# Side-chain replacements in a nanobody against ribosomal protein bS16

The target was the bacterial small ribosomal subunit protein bS16.

Target sequence: MPTRIRLRRTGRKGQGYFRIVVADQEMARDGRVVATLGHYDPRAKPAVIDVDADKARAWLSQGARPTDTVRSLLRQAGVLKGGAGGPAAPAASPAPPPE

Starting nanobody, numbered sequentially along the chain: QWQLVESGGGLVQAGGSLRLSCTASGRTISNYLMGWYRQTAGNEREWVAFIYASGMANYADSVKGRFTISRDNAKNTVYLQMNSLKPEDTAVYYCARLGWSDYYPRPEYYWGQGTPVTVSS

In silico complex, binder last:
Amino acid sequence: MPTRIRLRRTGRKGQGYFRIVVADQEMARDGRVVATLGHYDPRAKPAVIDVDADKARAWLSQGARPTDTVRSLLRQAGVLKGGAGGPAAPAASPAPPPE
Amino acid sequence: QWQLVESGGGLVQAGGSLRLSCTASGRTISNYLMGWYRQTAGNEREWVAFIYASGMANYADSVKGRFTISRDNAKNTVYLQMNSLKPEDTAVYYCARLGWSDYYPRPEYYWGQGTPVTVSS
């Protein structure tokens, strides 16, 4: 089944946190959440990327497709090893949510 | 719920070494980010190091090359090996874990009580 690994803002506005989730649908942010893999706080100093590595790898091995933003977070957290072109060079930090 | 206990702090001369420990209870650390922070009087807590579940570590620029974070999942313990200590490393050192729940409107950090480190000149 097509699943995505994506960021979903937490339910409380102004907290600045995201969940890293597996969603049943690729489009809309209102897709059904199948699993939660972790959390991301882009406003912390430094930003906090907290991922259950074994769980994330299990979903990836079953074909779950991360968004570009989540892929970058997973590389930064050491869940994904070096991307195309060699050692993991972290991409620019994902944009924070709109204010 | 996480409970964290730091140990290993003390008084050491500049250039010396200490190894801090943080033992968690209540939940395993094996799949989660753990961190060390430090705080001097009158200042905000300052990030020192992260260790990811993967084993990858990140460090503040001020400690790179001198500090090493590690974990022993069997002992549910995170370590901070601090070498080549400087007086500016004097602080209370805290181990940290961020608690998450889909029900909480904001997560809470779980901190230990801290372990003081004093580096004399």

All structures and outcomes described here were predicted by computation, and none was tested in the laboratory.

## L33W

In the binder's CDR1, L33 lay against target D50 and formed a backbone hydrogen bond to it. With tryptophan there, the nanobody was a poorer predicted binder, and the starting design remained the template. The variant could not be placed reliably on the target, perhaps because the indole was too bulky to sit beside this strand.

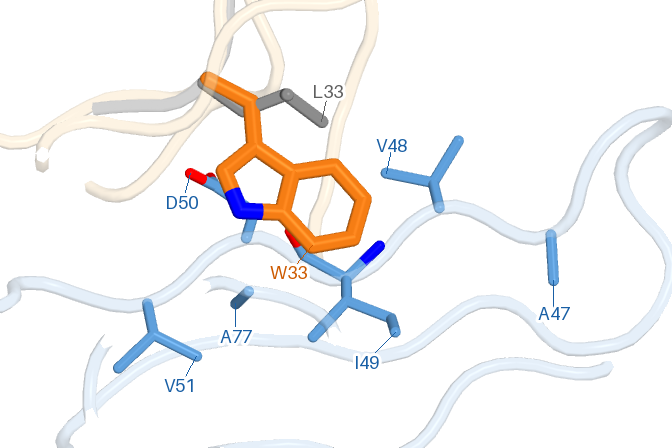
L33W overlaid on the template's pose, with the old side chain gray, the new one orange, and target residues including V48, I49 and D50 blue. Only one of the repeated predictions is pictured each time, with dashes for its possible hydrogen bonds; some don't hold up in repeat predictions, and the text doesn't count them.

## W100F

W100, in the binder's CDR3, rested on target Y17 and H39. Computed binding went up sharply with phenylalanine, and this variant became the template.

The pose shifted, and F100 touched target H39, Y40, D41, V48 and D50. Binder L98, R106 and P107 gained contacts with target V48, Y17 and D41, respectively, while binder N31 left target D52 and binder L33 lost its backbone hydrogen bond. The smaller ring probably let CDR3 settle more closely against the target's strands.

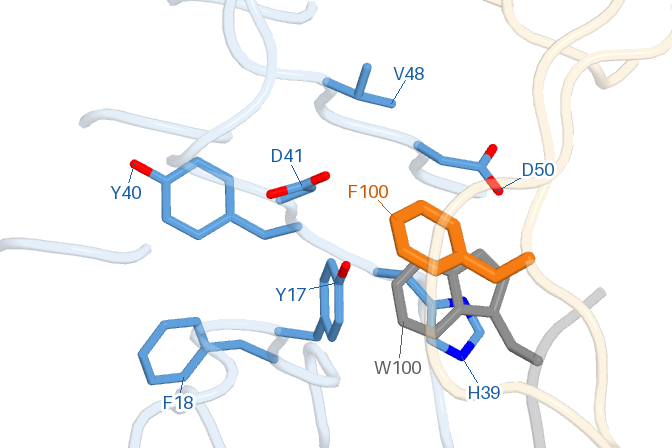
W100F among target Y17, H39, Y40, D41, V48 and D50.

## Y52F

The template's Y52, in CDR2, contacted A77 in a target helix. Phenylalanine, which lacks only the hydroxyl, was predicted to destabilize the complex severely and was not kept. No dependable pose emerged. The hydroxyl appeared to matter, although the tyrosine's contacts included no hydrogen bond to explain why.

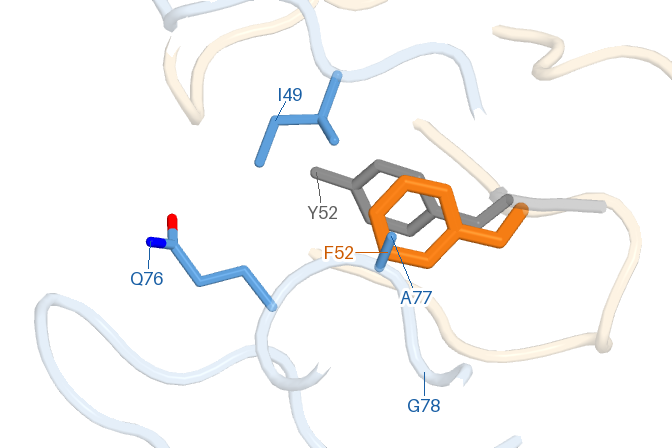
Y52F superimposed on the template's pose near target I49, Q76, A77 and G78.

## F50V

F50, also in the binder's CDR2, lay against P46 in a target loop. The valine variant was a much poorer predicted binder, so phenylalanine stayed. The binding geometry became uncertain. Aromatic rings stack well on proline, and a short, branched side chain probably could not cover the same surface.

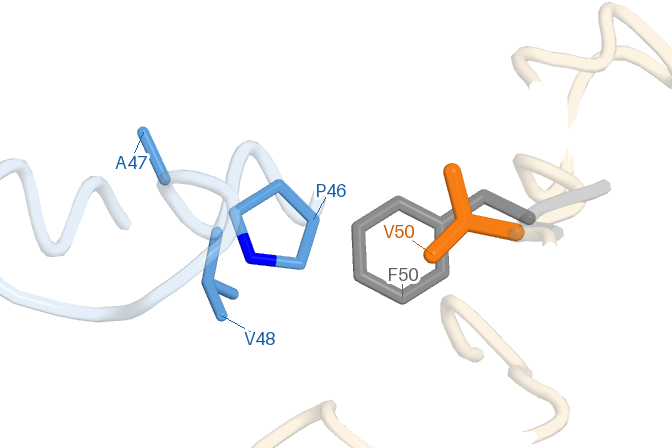
F50V beside target P46, A47 and V48.

## S54W

Binder S54, in CDR2, hydrogen-bonded to the backbone of target A77 and touched target G78. Replacing it with tryptophan sent computed binding steeply down, and the template was unchanged. The variant had no convincing placement. Serine can approach a backbone closely at the end of a helix, where an indole would probably crowd the chain and forfeit the bond.

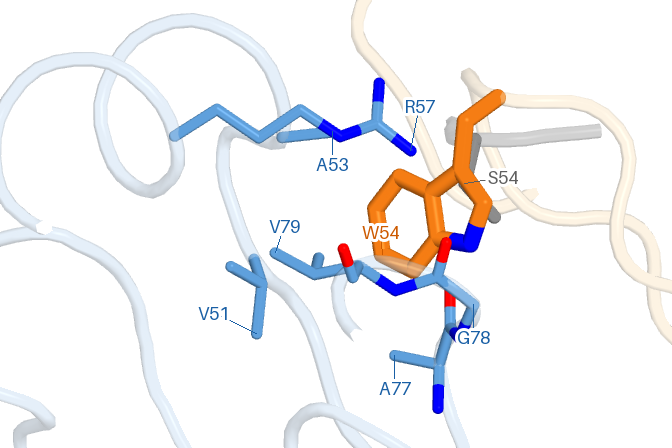
S54W laid over the template's pose, with target R57, A77, G78 and V79.

## P105D

P105, in the binder's CDR3, only grazed target T10, G11 and Y17. Aspartate made the nanobody a better predicted binder and joined F100 in the template.

In a shifted pose, D105 contacted target T10 and R19 and hydrogen-bonded to target H39. Binder Y109 gained a hydrogen bond to target D41, and target V48 now touched binder L33 while losing binder F100. A carboxylate plausibly suited the nearby arginine and histidine, and removing proline may also have freed the loop.

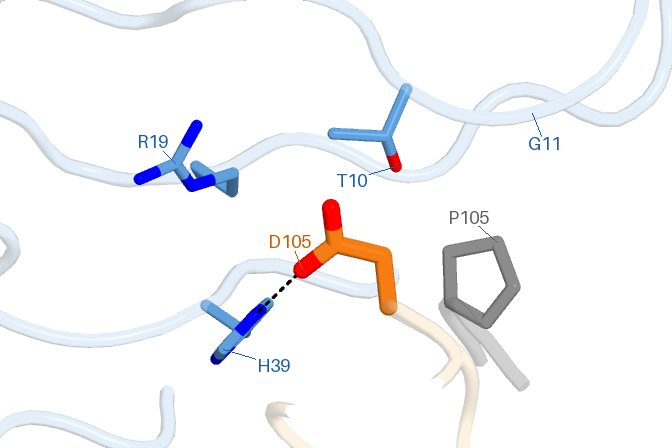
P105D with target T10, G11, R19 and H39.

## F100L

In this template, binder F100 touched target Y17, H39 and D41. Computed binding went down with leucine, and phenylalanine was retained. L100 reached only target H39. Taken with the tryptophan result, this suggested that the site preferred a flat ring of moderate size to either a larger ring or an aliphatic group.

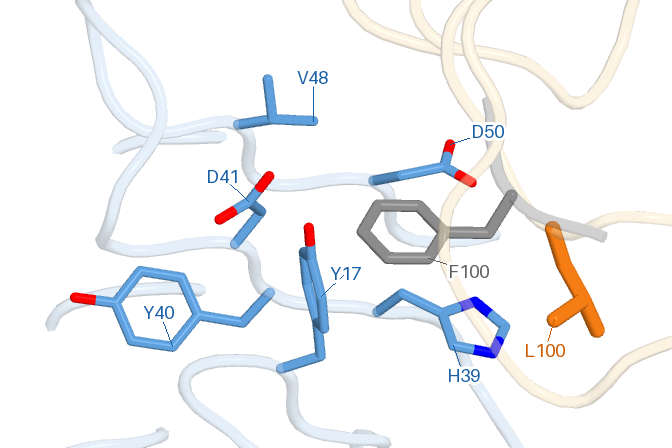
F100L near target Y17, H39, Y40 and D41.

## Y109H

Y109, in the binder's CDR3, hydrogen-bonded to target D41 and leaned on target V48. The histidine replacement was predicted to destabilize the complex and was set aside.

H109 made no lasting contact with the target, probably because it was too short to stand in for the tyrosine hydroxyl. Target V48 exchanged binder L33 for binder F50, and binder D102 gained a backbone hydrogen bond to target R19, but these changes evidently did not compensate.

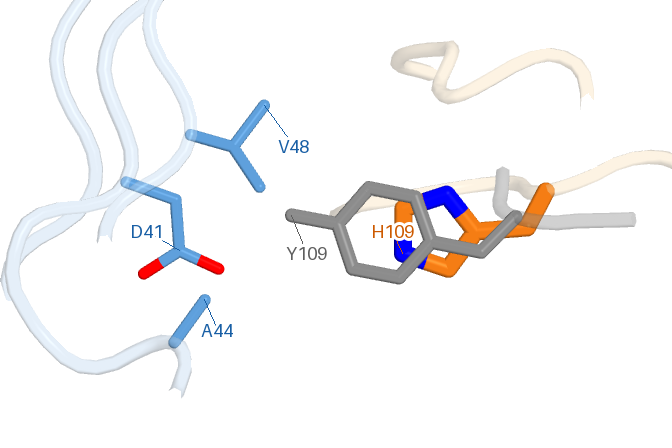
Y109H beside target D41, A44 and V48.

## P107W

Binder P107 sat against target Y17 from within CDR3. Tryptophan at this position gave a far poorer predicted binder, and proline was kept. No trustworthy arrangement of the complex was found. The loss could have reflected crowding by the indole, removal of proline's constraint on the loop, or both.

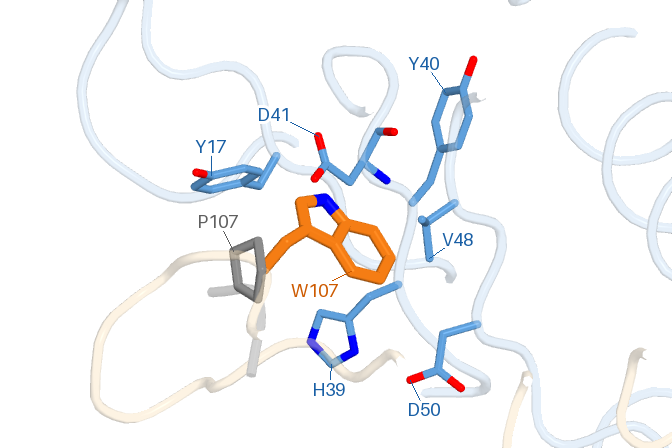
P107W overlaid on the template's pose among target Y17, H39, Y40 and D41.

## L33K

In the current template, L33 of CDR1 contacted target V48. When lysine took its place, computed binding fell greatly, so the template kept leucine. The variant's position on the target was unresolved. Although target D50 offered a negative charge nearby, the lysine and tryptophan results together suggested a need for a nonpolar side chain of modest size.

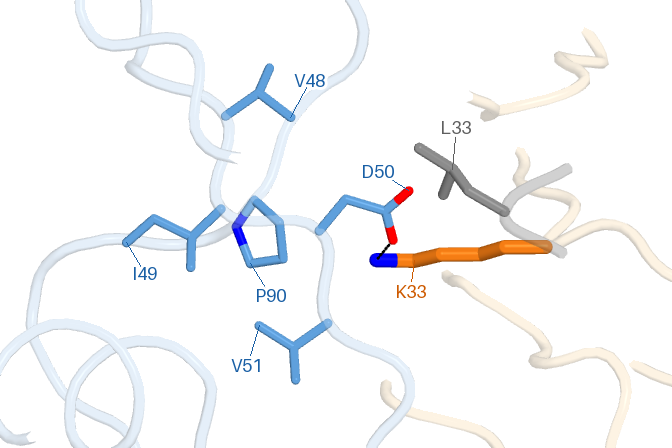
L33K with target V48, I49, D50 and V51.

## A53W

The binder's A53, in CDR2, made only marginal contact with target V51. The tryptophan variant was a poorer predicted binder and was not carried forward. W53 did lie against target V51 and D52, so the contacts alone did not explain the result. Added contact was no guarantee of a better fit.

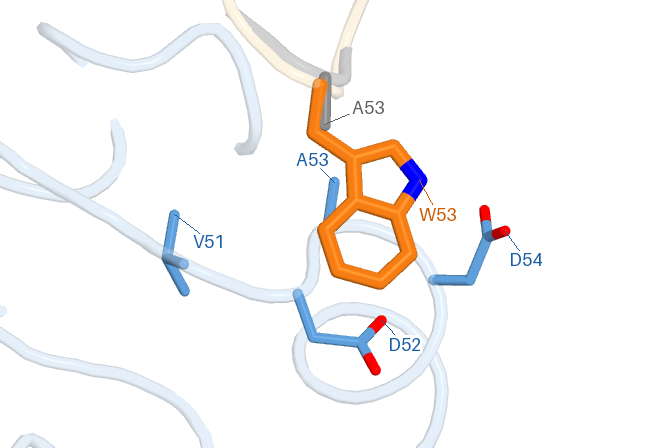
Binder replacement A53W next to target V51, D52 and D54.

## D102E

D102, in the binder's CDR3, scarcely reached target H39. Lengthening it to glutamate was predicted to stabilize the complex, and E102 entered the template alongside F100 and D105.

E102 formed a salt bridge with target R19. Binder F100 also gained contact with target T10, and binder D105 hydrogen-bonded to the backbone of target G11. Because the charge was unchanged, the likely benefit was reach, with the extra methylene bringing the carboxylate to the arginine.

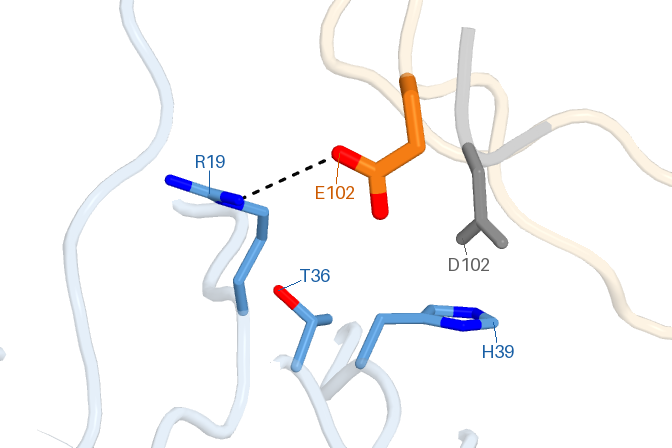
D102E near target R19, T36 and H39.

## G99E

Binder G99, in CDR3, lightly brushed target H39 and D50. Computed binding dropped markedly with glutamate, leaving the template as it was. The variant yielded no reliable pose. There may have been little room for a side chain, or the loop may have needed a backbone conformation that glycine adopts most easily.

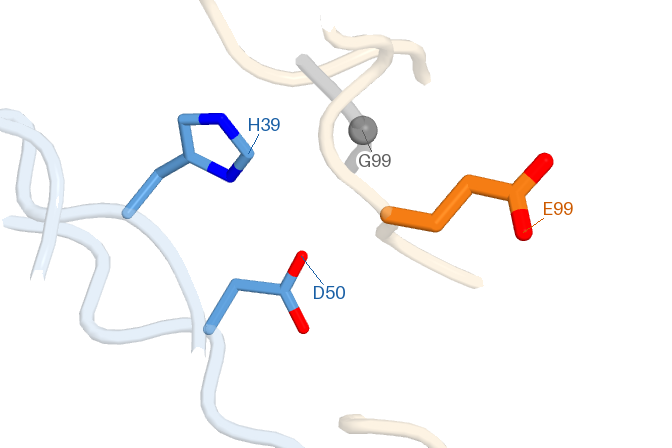
G99E with target H39 and D50.

## R106K

R106, in the binder's CDR3, rested against target Y17. Lysine preserved the charge but made a poorer predicted binder, and arginine stayed.

K106 still touched target Y17, but other contacts rearranged. Binder F100 traded target T10 and R19 for Y17 and D41, binder D105 gained a backbone hydrogen bond to target T10, and binder L33 lost its packing against target D50. Arginine's flat guanidinium group may have suited the tyrosine ring better, though these mixed changes identified no single cause.

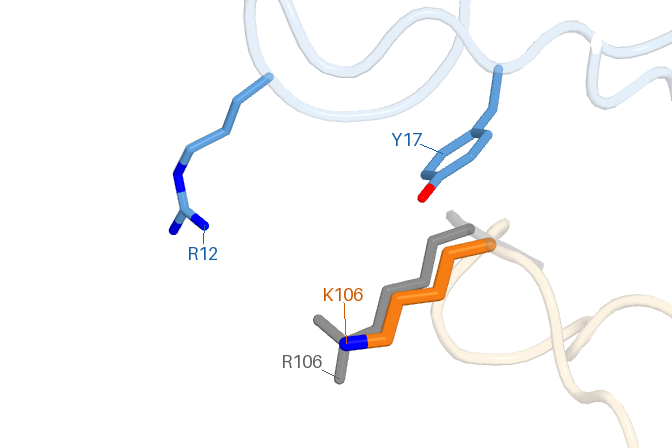
R106K beside target R12 and Y17.

## G99N

Binder G99, at the fringe of target H39 and D50, was next replaced with asparagine. This was predicted to destabilize the complex strongly, and glycine was retained.

N99 made only glancing contact with target H39. The pose moved, separating binder N31 from target D52 and breaking the salt bridge between binder E102 and target R19. Since neutral asparagine and charged glutamate both fared badly, limited space or backbone geometry was a likelier explanation than charge alone.

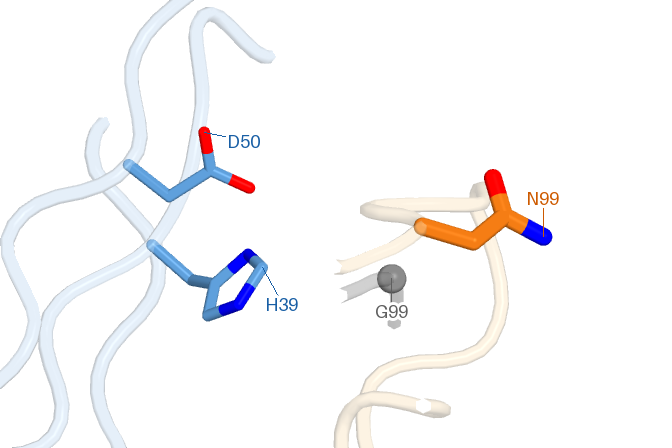
G99N near target H39 and D50.

## D105P

Binder D105 touched target T10 and hydrogen-bonded to the backbone of target G11. Restoring the starting proline drove computed binding far down, so aspartate remained.

P105 again only skimmed target T10, G11 and Y17. In the altered pose, binder F100 gained a backbone hydrogen bond to target D50, but binder L33 lost both its bond and its packing there, and binder N31 left target D52. The reversal supported the inference that aspartate helped set the position of the whole nanobody, including CDR1.

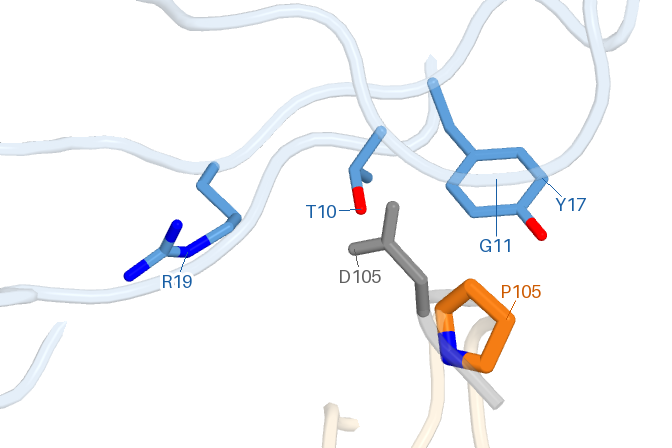
D105P among target T10, G11, Y17 and R19.

## W100F/D102E/P105D

The best design of the series carried W100F/D102E/P105D, all in CDR3. It was a far better predicted binder than the starting nanobody, and its interface was modelled with confidence.

Final sequence: QWQLVESGGGLVQAGGSLRLSCTASGRTISNYLMGWYRQTAGNEREWVAFIYASGMANYADSVKGRFTISRDNAKNTVYLQMNSLKPEDTAVYYCARLGFSEYYDRPEYYWGQGTPVTVSS

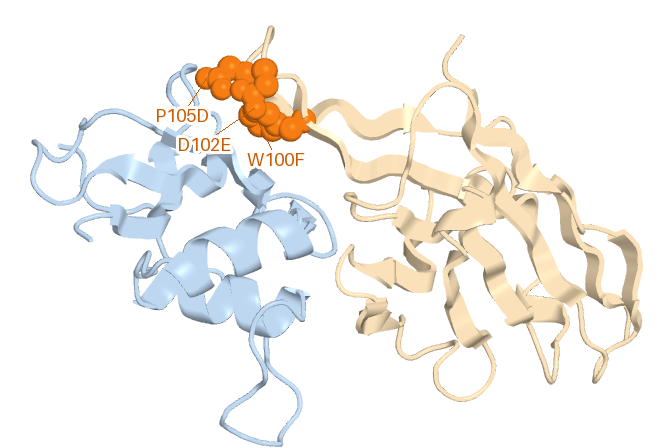
The whole final complex, with the target pale blue, the binder pale orange and the side chains of W100F/D102E/P105D as orange spheres.

## What the predictions favored against bS16

In CDR3, the predictions favored a medium-sized aromatic ring at binder position 100, against target T10, R19 and H39. Acidic side chains suited the same region, with binder E102 long enough to pair with target R19 and binder D105 bonding to the backbone of target G11. Binder R106 and P107 covered target Y17, while binder Y109 bonded to target D41 and joined binder L98 on target V48.

Elsewhere, the preferred binder residues were nonpolar L33 along target V48 and D50, aromatic F50 on target P46, Y52 with its hydroxyl intact beside target I49 and A77, and small, polar S54 at the backbone of target A77. Binder N31, W47 and M56 also made contact but, like L98, were never varied.

The predictions argued against tryptophan at binder positions 33, 53, 54, 100 and 107, lysine at 33, proline at 105, and either tested side chain in place of G99. They also disfavored aliphatic substitutes for binder F50 and F100, and even the modest replacements Y52F, R106K and Y109H.